Biochemist: How does an antibody grip a surface where two neighboring glutamates sit among basic side chains and exposed backbone? That is the problem posed by this RNA polymerase alpha subunit C-terminal domain-containing protein from Nitrosomonadales.

The target: MHESIDPFVKLTPRTLRLLHEEGLTTVEKVVEVYRRNELFSIRNFGTKSLREIDTWFPVKPAKSQIALSIINDR

The starting Fv: VH: EVQLVESGGGLVQPGGSLRLSCAASGFTFSSYTMSWVRQAPGKGPEWVANISSDGDETHYVDSVKGRFTISRDNAKNSLYLQMNSLRAEDTAVYYCARLALAGGFFNYWGQGTLVTVSS VL: DIQMTQSPSSLSASVGDRVTVTCRASEFIGSKLNWYQQKPGKAPKVLIYAASILYSGVPSRFSGSGSGTDFTLTISSLQPEDFATYYCQQEKSTSFTFGQGTKLEIK

Structure prediction before any mutation:
Amino acid sequence: MHESIDPFVKLTPRTLRLLHEEGLTTVEKVVEVYRRNELFSIRNFGTKSLREIDTWFPVKPAKSQIALSIINDR
Amino acid sequence: EVQLVESGGGLVQPGGSLRLSCAASGFTFSSYTMSWVRQAPGKGPEWVANISSDGDETHYVDSVKGRFTISRDNAKNSLYLQMNSLRAEDTAVYYCARLALAGGFFNYWGQGTLVTVSS
Amino acid sequence: DIQMTQSPSSLSASVGDRVTVTCRASEFIGSKLNWYQQKPGKAPKVLIYAASILYSGVPSRFSGSGSGTDFTLTISSLQPEDFATYYCQQEKSTSFTFGQGTKLEIK
């Protein structure tokens, strides 16, 4: 893997704490919950925190990202 | 802030029934597996029952199967435990507890409600 | 059901001591082991999950180790507020079995 940086180190302390309190400590678990659209279920986890996940985690194929963006604009 | 508030405990005779309630607030109740965990005097906690986020799947410890029913009303942010055919060994503090979203640990607990089953 | 056996059942220690408690599972549970602290009259609070991960806000003097069947909770320098009963809990099966507890008394 040429991405040598743990994506968790890229998160704000607030977003990291919100994930940690729900047991979301591996990339796999974060991606799984993201794909179920359940990250917003975490108290105080909003669009700013979701943007951090979108930026640093491997959550989107390019086509799926476009489709999700269209849905969320409604 | 996450809050879980149990109610409905009390003194009941063996063979009686009791219904516990837990009012939840401060989180998206409908996204979380919820549990009842009890603790008899002087003993460790004992998991009693789980109910999935949508209510479709329930599990019980063997000692309460057929006697206890866990349920939830996501519109009311409420968790319930219907306890029938109560026995002395059911005497405990009953906690409403929330599983973490991605783990099998209970990160939030209510204050508990005492159920005493005595003649 | 997976049985969880803690030892010791109780211990007394002084402020500043290093304290170690253990938990043994009756079968392999990997790292699916959580630790809780409970003070009299209150609900348990999670300290450690996944055997070694400190929950948010837990002081760094607490640590967990082990995998498989044998697990250890360590308090590196005991404080007066650490007087409590400590429980382990397995999450490998949906039965979520707890240990019987270790009561820690401060001299």

Structural biologist: Every structure and outcome here is computed from modeled complexes, and none is measured. Numbering runs sequentially along each chain; HC and LC mark the antibody's heavy and light chains, and other residues are the target's. Initially, HC CDR-H3 lies across E22 and G23, CDR-H1 meets S41 and R43, and the LC covers H20, E21 and T25.

Biochemist: Take LC Y49F, L54I and S56A together. LC Y49 hydrogen-bonds to the H20 backbone and touches G23 and T25, LC L54 has no steady contact, and LC S56 hydrogen-bonds to E21.

Structural biologist: The set is predicted to be tolerated, and the parent, our best design so far, stays. Both hydrogen bonds go, but LC F49 rests against H20, G23 and T25, and LC A56 against R17 and E21. LC Y55 gains a bond to the E21 backbone, which may compensate.

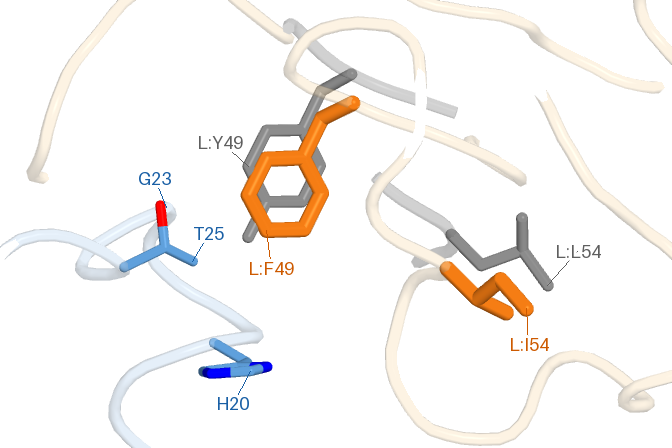
LC Y49F and L54I near H20, G23 and T25, with old side chains gray, new ones orange and target residues blue. Each close-up shows one of several predicted models, with close polar atoms joined by dashes; the description keeps to bonds found in a majority of the models.

Biochemist: What about LC Y55H? That CDR-L2 tyrosine leans against E21.

Structural biologist: Predicted binding is about the same, so the parent stays. Histidine keeps the contact and hydrogen-bonds to the E21 backbone, suggesting that another polar ring can serve.

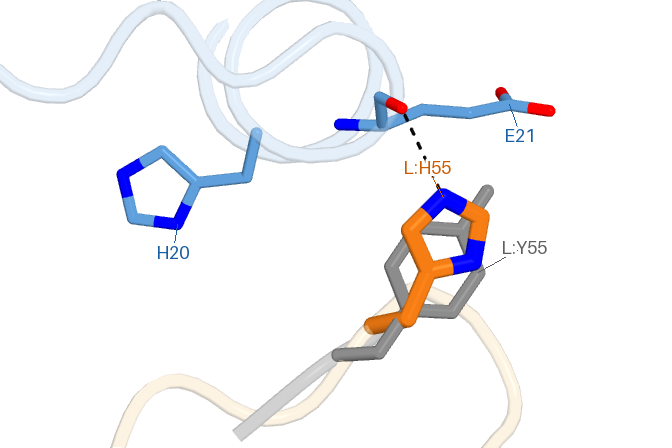
LC Y55H beside H20 and E21.

Biochemist: Next, HC Y32R and A102S with LC Y49W. HC Y32 touches E22 and bonds to the S41 backbone. HC A102 touches L24 and K29, its backbone bonding to E22 and K29. LC Y49 lies over H20, G23 and T25.

Structural biologist: The model finds no real difference, and none is kept. HC R32 forms a salt bridge with E22, and LC W49 covers the same patch without the hydrogen bond. HC S102 keeps the E22 bond but loses L24 and K29, while HC S31 loses its bond to S41. Gains and losses may cancel.

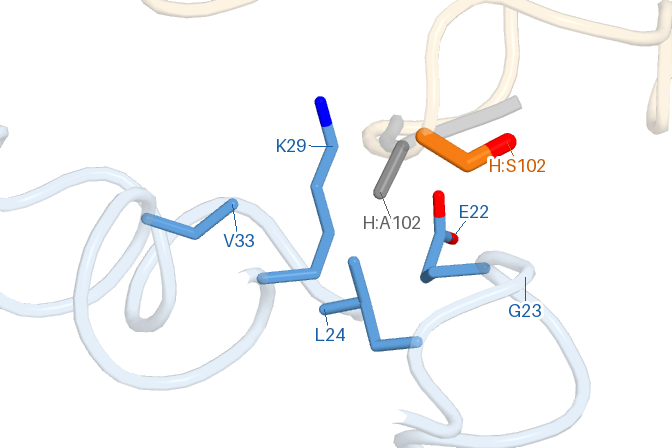
HC A102S with E22, G23, L24, K29 and V33.

Biochemist: And HC R98K, where the CDR-H3 arginine forms a salt bridge with E22?

Structural biologist: That is predicted to be advantageous and becomes the parent. Lysine keeps the bridge, and HC L101 gains a backbone-to-backbone hydrogen bond with E22. The smaller charged group perhaps lets the loop settle closer.

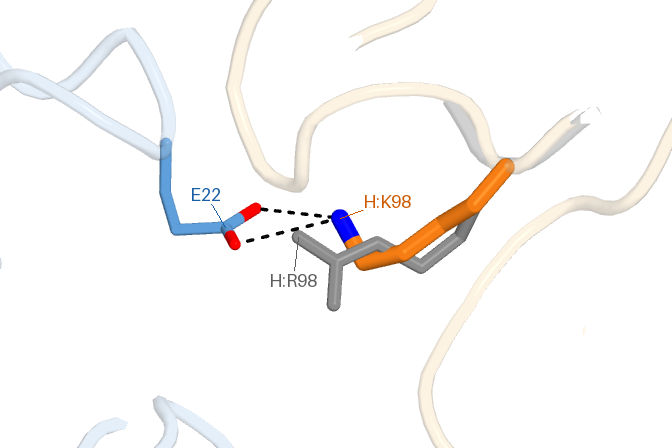
HC R98K beside E22.

Biochemist: LC Y49D replaces the framework ring that touches G23 and T25 and bonds to the H20 backbone. What happens?

Structural biologist: This variant is expected to be a much stronger binder, and it is the new parent. Aspartate only grazes G23 and T25, so the contacts do not explain the gain. Shedding bulk or placing negative charge in the vicinity of K29 might help, but both are guesses.

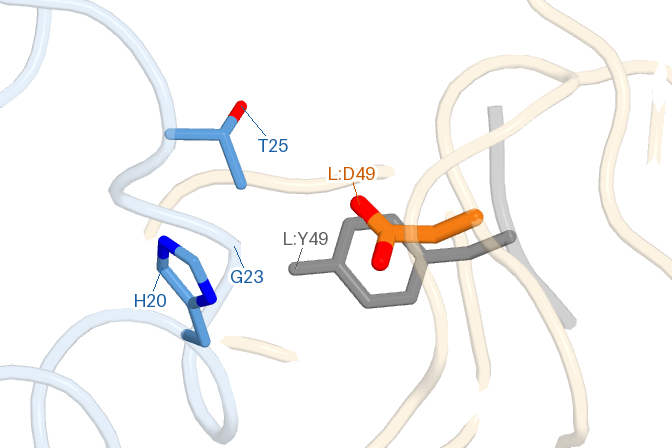
LC Y49D near H20, G23 and T25.

Biochemist: Now HC D56S and Y108F with LC S56N. Neither HC residue has a steady contact; LC S56 touches R17 and bonds to E21.

Structural biologist: By the model, this variant is more likely to bind, and all three carry forward. HC F108 meets E21, LC N56 bonds to the R17 backbone, and HC S56 makes no steady contact. LC Y55 gains a bond to the E21 backbone, and HC F27 touches R43 as HC G26 loses its bond there. The fit around E21 may be better, but no single mutation can take the credit.

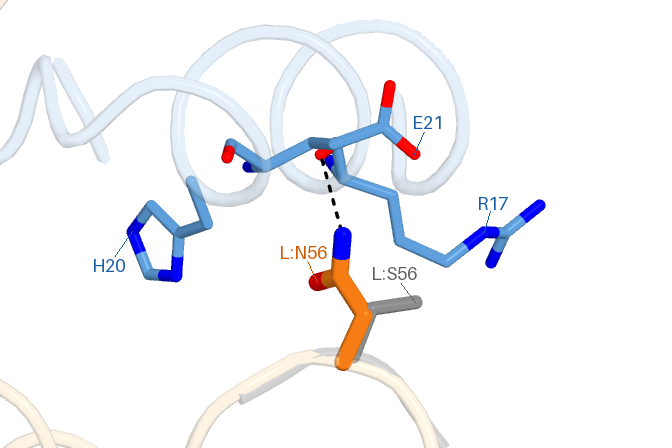
LC S56N with R17, H20 and E21.

Biochemist: How does HC A100N fare? The alanine sits against E22.

Structural biologist: It is predicted to be severely damaging, so the alanine stays. Asparagine adds a hydrogen bond to the E22 backbone, but HC A102 loses its L24 contact and its bond to K29. The larger side chain probably displaces the loop tip.

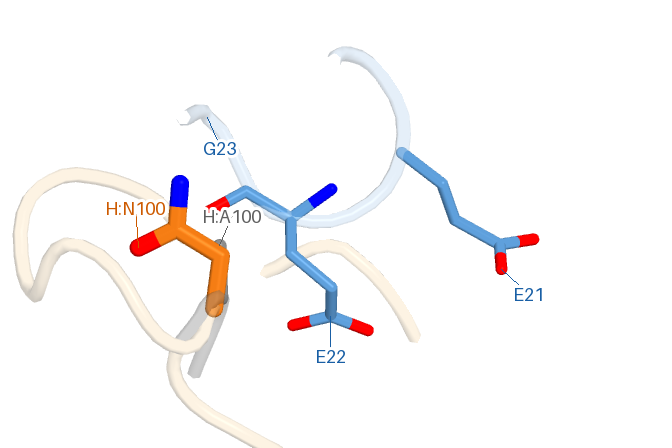
HC A100N with E21, E22 and G23.

Biochemist: Then HC A102G, removing the methyl from the residue that touches L24 and K29 and bonds to E22 and K29?

Structural biologist: A weaker binder is expected, and the parent stands. Glycine retains only the E22 backbone bond, and HC L101 loses its own backbone-to-backbone bond. The methyl likely both fills space and steadies the loop.

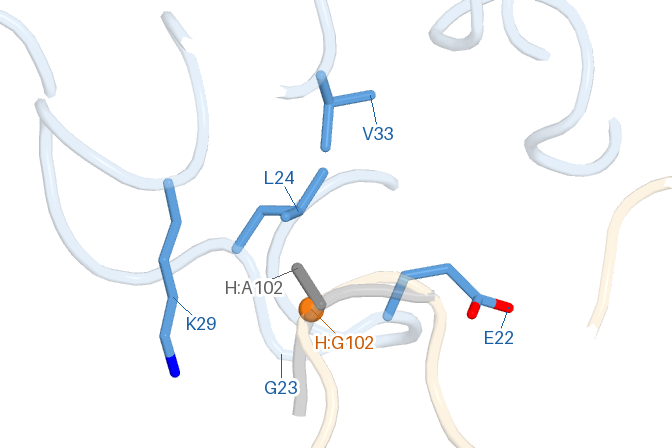
HC A102G with E22, G23, L24, K29 and V33.

Biochemist: What of HC F108S, where the ring contacts E21?

Structural biologist: The model makes binding less likely, so phenylalanine remains. Serine has no steady contact, HC V2 and F27 lose R43, and LC N56 shifts its bond from R17 to E21. The ring seems to support its neighbors on both chains.

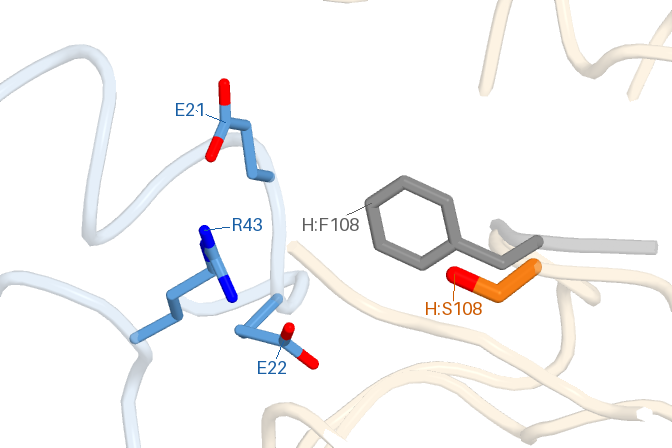
HC F108S with E21, E22 and R43.

Biochemist: Consider LC Y55V. In this parent, the tyrosine touches E21 and bonds to its backbone.

Structural biologist: This variant is expected to be a far weaker binder and is dropped. Valine hardly reaches E21, and both the LC N56 bond to R17 and the HC F27 contact with R43 disappear. Since histidine is tolerated in the starting design, reach and hydrogen bonding probably matter here.

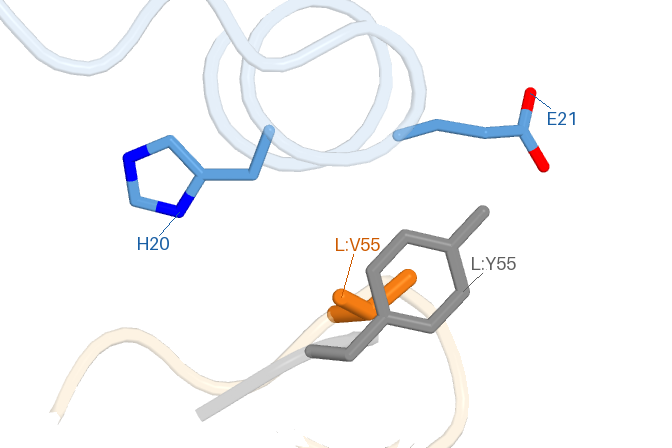
LC Y55V beside H20 and E21.

Biochemist: Suppose HC S31R comes with the reversions LC D49Y and N56S. HC S31 bonds to S41, LC D49 brushes H20 and T25, and LC N56 bonds to the R17 backbone.

Structural biologist: Together they are predicted to be very damaging, and the parent is unchanged. HC R31 touches S41 without the bond. LC Y49 and S56 recover their original hydrogen bonds, but HC F108 and LC Y55 lose interactions with E21. Losing LC D49 plausibly contributes, given its earlier effect, though the three cannot be separated.

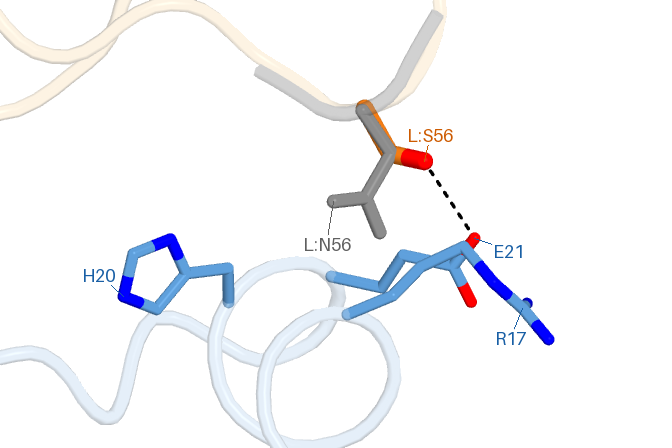
LC N56S with R17, H20 and E21.

Biochemist: HC A102D puts an acid where alanine touches L24 and K29 and bonds to the E22 backbone. What follows?

Structural biologist: Binding is far less likely, by the model, and alanine stays. No reliable pose emerges, so there are no contacts to read. Despite nearby K29, a carboxylate may be costly to bury beside L24 and E22.

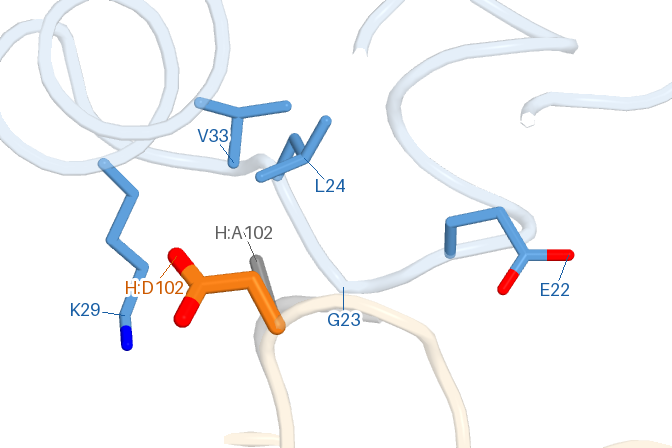
HC A102D with E22, G23, L24, K29 and V33.

Biochemist: And LC N56T, replacing the amide that bonds to the R17 backbone?

Structural biologist: It is predicted to be damaging and is not kept. Threonine touches R17 without the bond, while LC Y55 loses its bond to E21 and HC F27 loses R43. The shorter, branched side chain presumably cannot match the amide's reach.

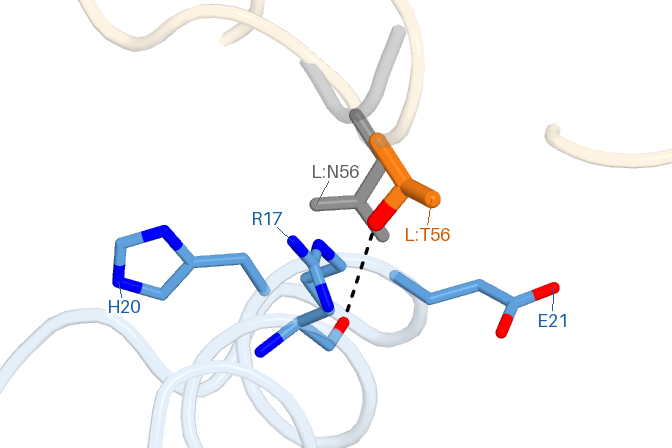
LC N56T with R17, H20 and E21.

Biochemist: What if HC A102G joins HC F108Y and LC N56S? The old residues contact L24, K29 and E22 from HC 102, E21 from HC 108, and R17 from LC 56.

Structural biologist: Expect a much weaker binder; the parent holds. HC G102 keeps both backbone bonds but no longer nestles against L24 and K29. HC Y108 leaves E21 and just skims E22, and LC S56 bonds to E21 instead of R17. The predicted loss exceeds that of glycine alone, suggesting that one or both reversions add to it.

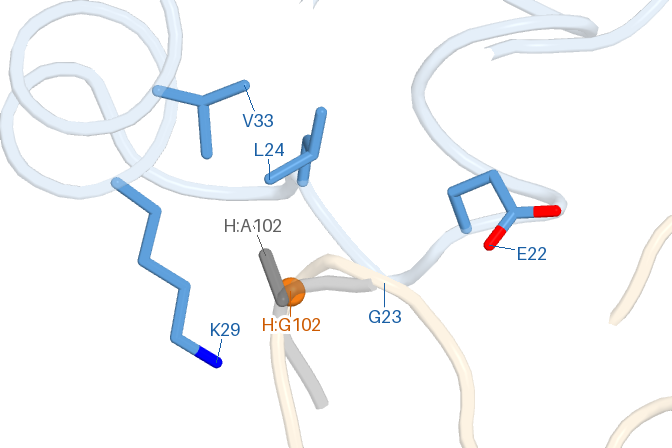
HC A102G with E22, G23, L24, K29 and V33.

Biochemist: How about LC I53N? This CDR-L2 isoleucine rests against T25.

Structural biologist: The variant is less likely to bind, by the model, so isoleucine stays. Asparagine still touches T25, and HC F27 loses R43. A nonpolar side chain may suit the threonine's methyl better.

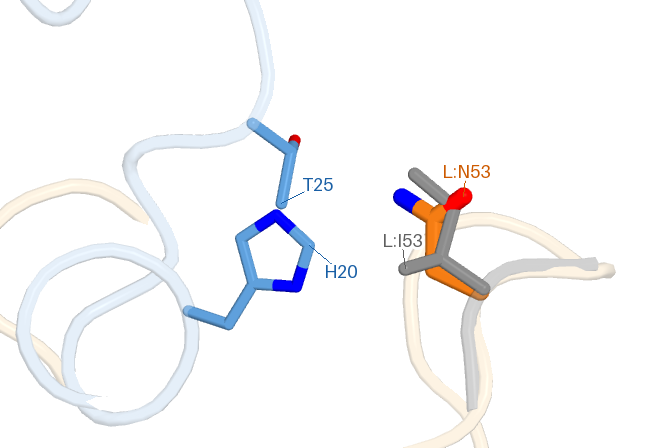
LC I53N near H20 and T25.

Biochemist: And LC I53D, an acid at that same T25 contact?

Structural biologist: That is predicted to be highly damaging and is set aside. LC D53 and D49 both form salt bridges with K29, but LC 53 leaves T25, HC V2 and F27 lose R43, and HC S31 loses its bond to S41. The new bridges appear to pull the antibody away from its other contacts.

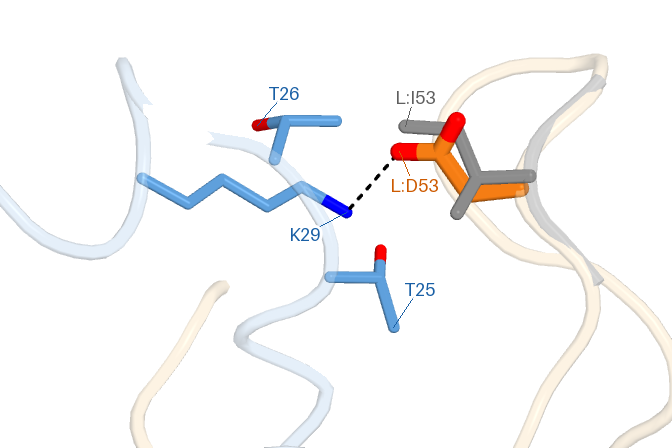
LC I53D with T25, T26 and K29, the old binder laid onto the new pose.

Biochemist: Which design is best overall?

Structural biologist: The one carrying HC D56S, R98K and Y108F with LC Y49D and S56N. It has a confidently modeled interface and is expected to be a much stronger binder than the start.

Its sequence: VH: EVQLVESGGGLVQPGGSLRLSCAASGFTFSSYTMSWVRQAPGKGPEWVANISSDGSETHYVDSVKGRFTISRDNAKNSLYLQMNSLRAEDTAVYYCAKLALAGGFFNFWGQGTLVTVSS VL: DIQMTQSPSSLSASVGDRVTVTCRASEFIGSKLNWYQQKPGKAPKVLIDAASILYNGVPSRFSGSGSGTDFTLTISSLQPEDFATYYCQQEKSTSFTFGQGTKLEIK

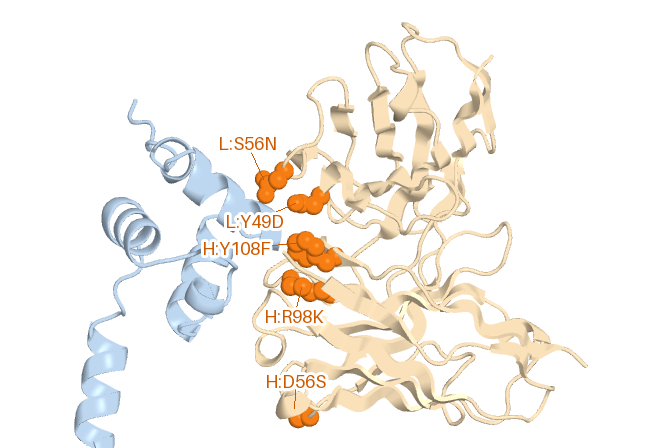
The whole final complex, with the target pale blue, the binder pale orange and side chains that differ from the start as orange spheres.

Biochemist: So what does this target want from a binder?

Structural biologist: The predictions favor a close fit around E21 and E22. For E22, that means lysine at HC 98, backbone bonds from HC 101 and 102, and small alanines at HC 100 and 102. For E21, they favor phenylalanine at HC 108 and a hydrogen-bonding ring at LC 55. At the edges, LC N56 reaches the R17 backbone, nonpolar LC I53 covers T25, and HC S31 and Y32 hold S41. Aspartate is preferred to tyrosine at LC 49, for reasons that remain unclear.

They disfavor enlarging HC 100, removing the methyl at HC 102, replacing the rings at HC 108 or LC 55 with small side chains, and putting acids at HC 102 or LC 53. In these models, an extra hydrogen bond or salt bridge does not pay when it disturbs the surrounding fit.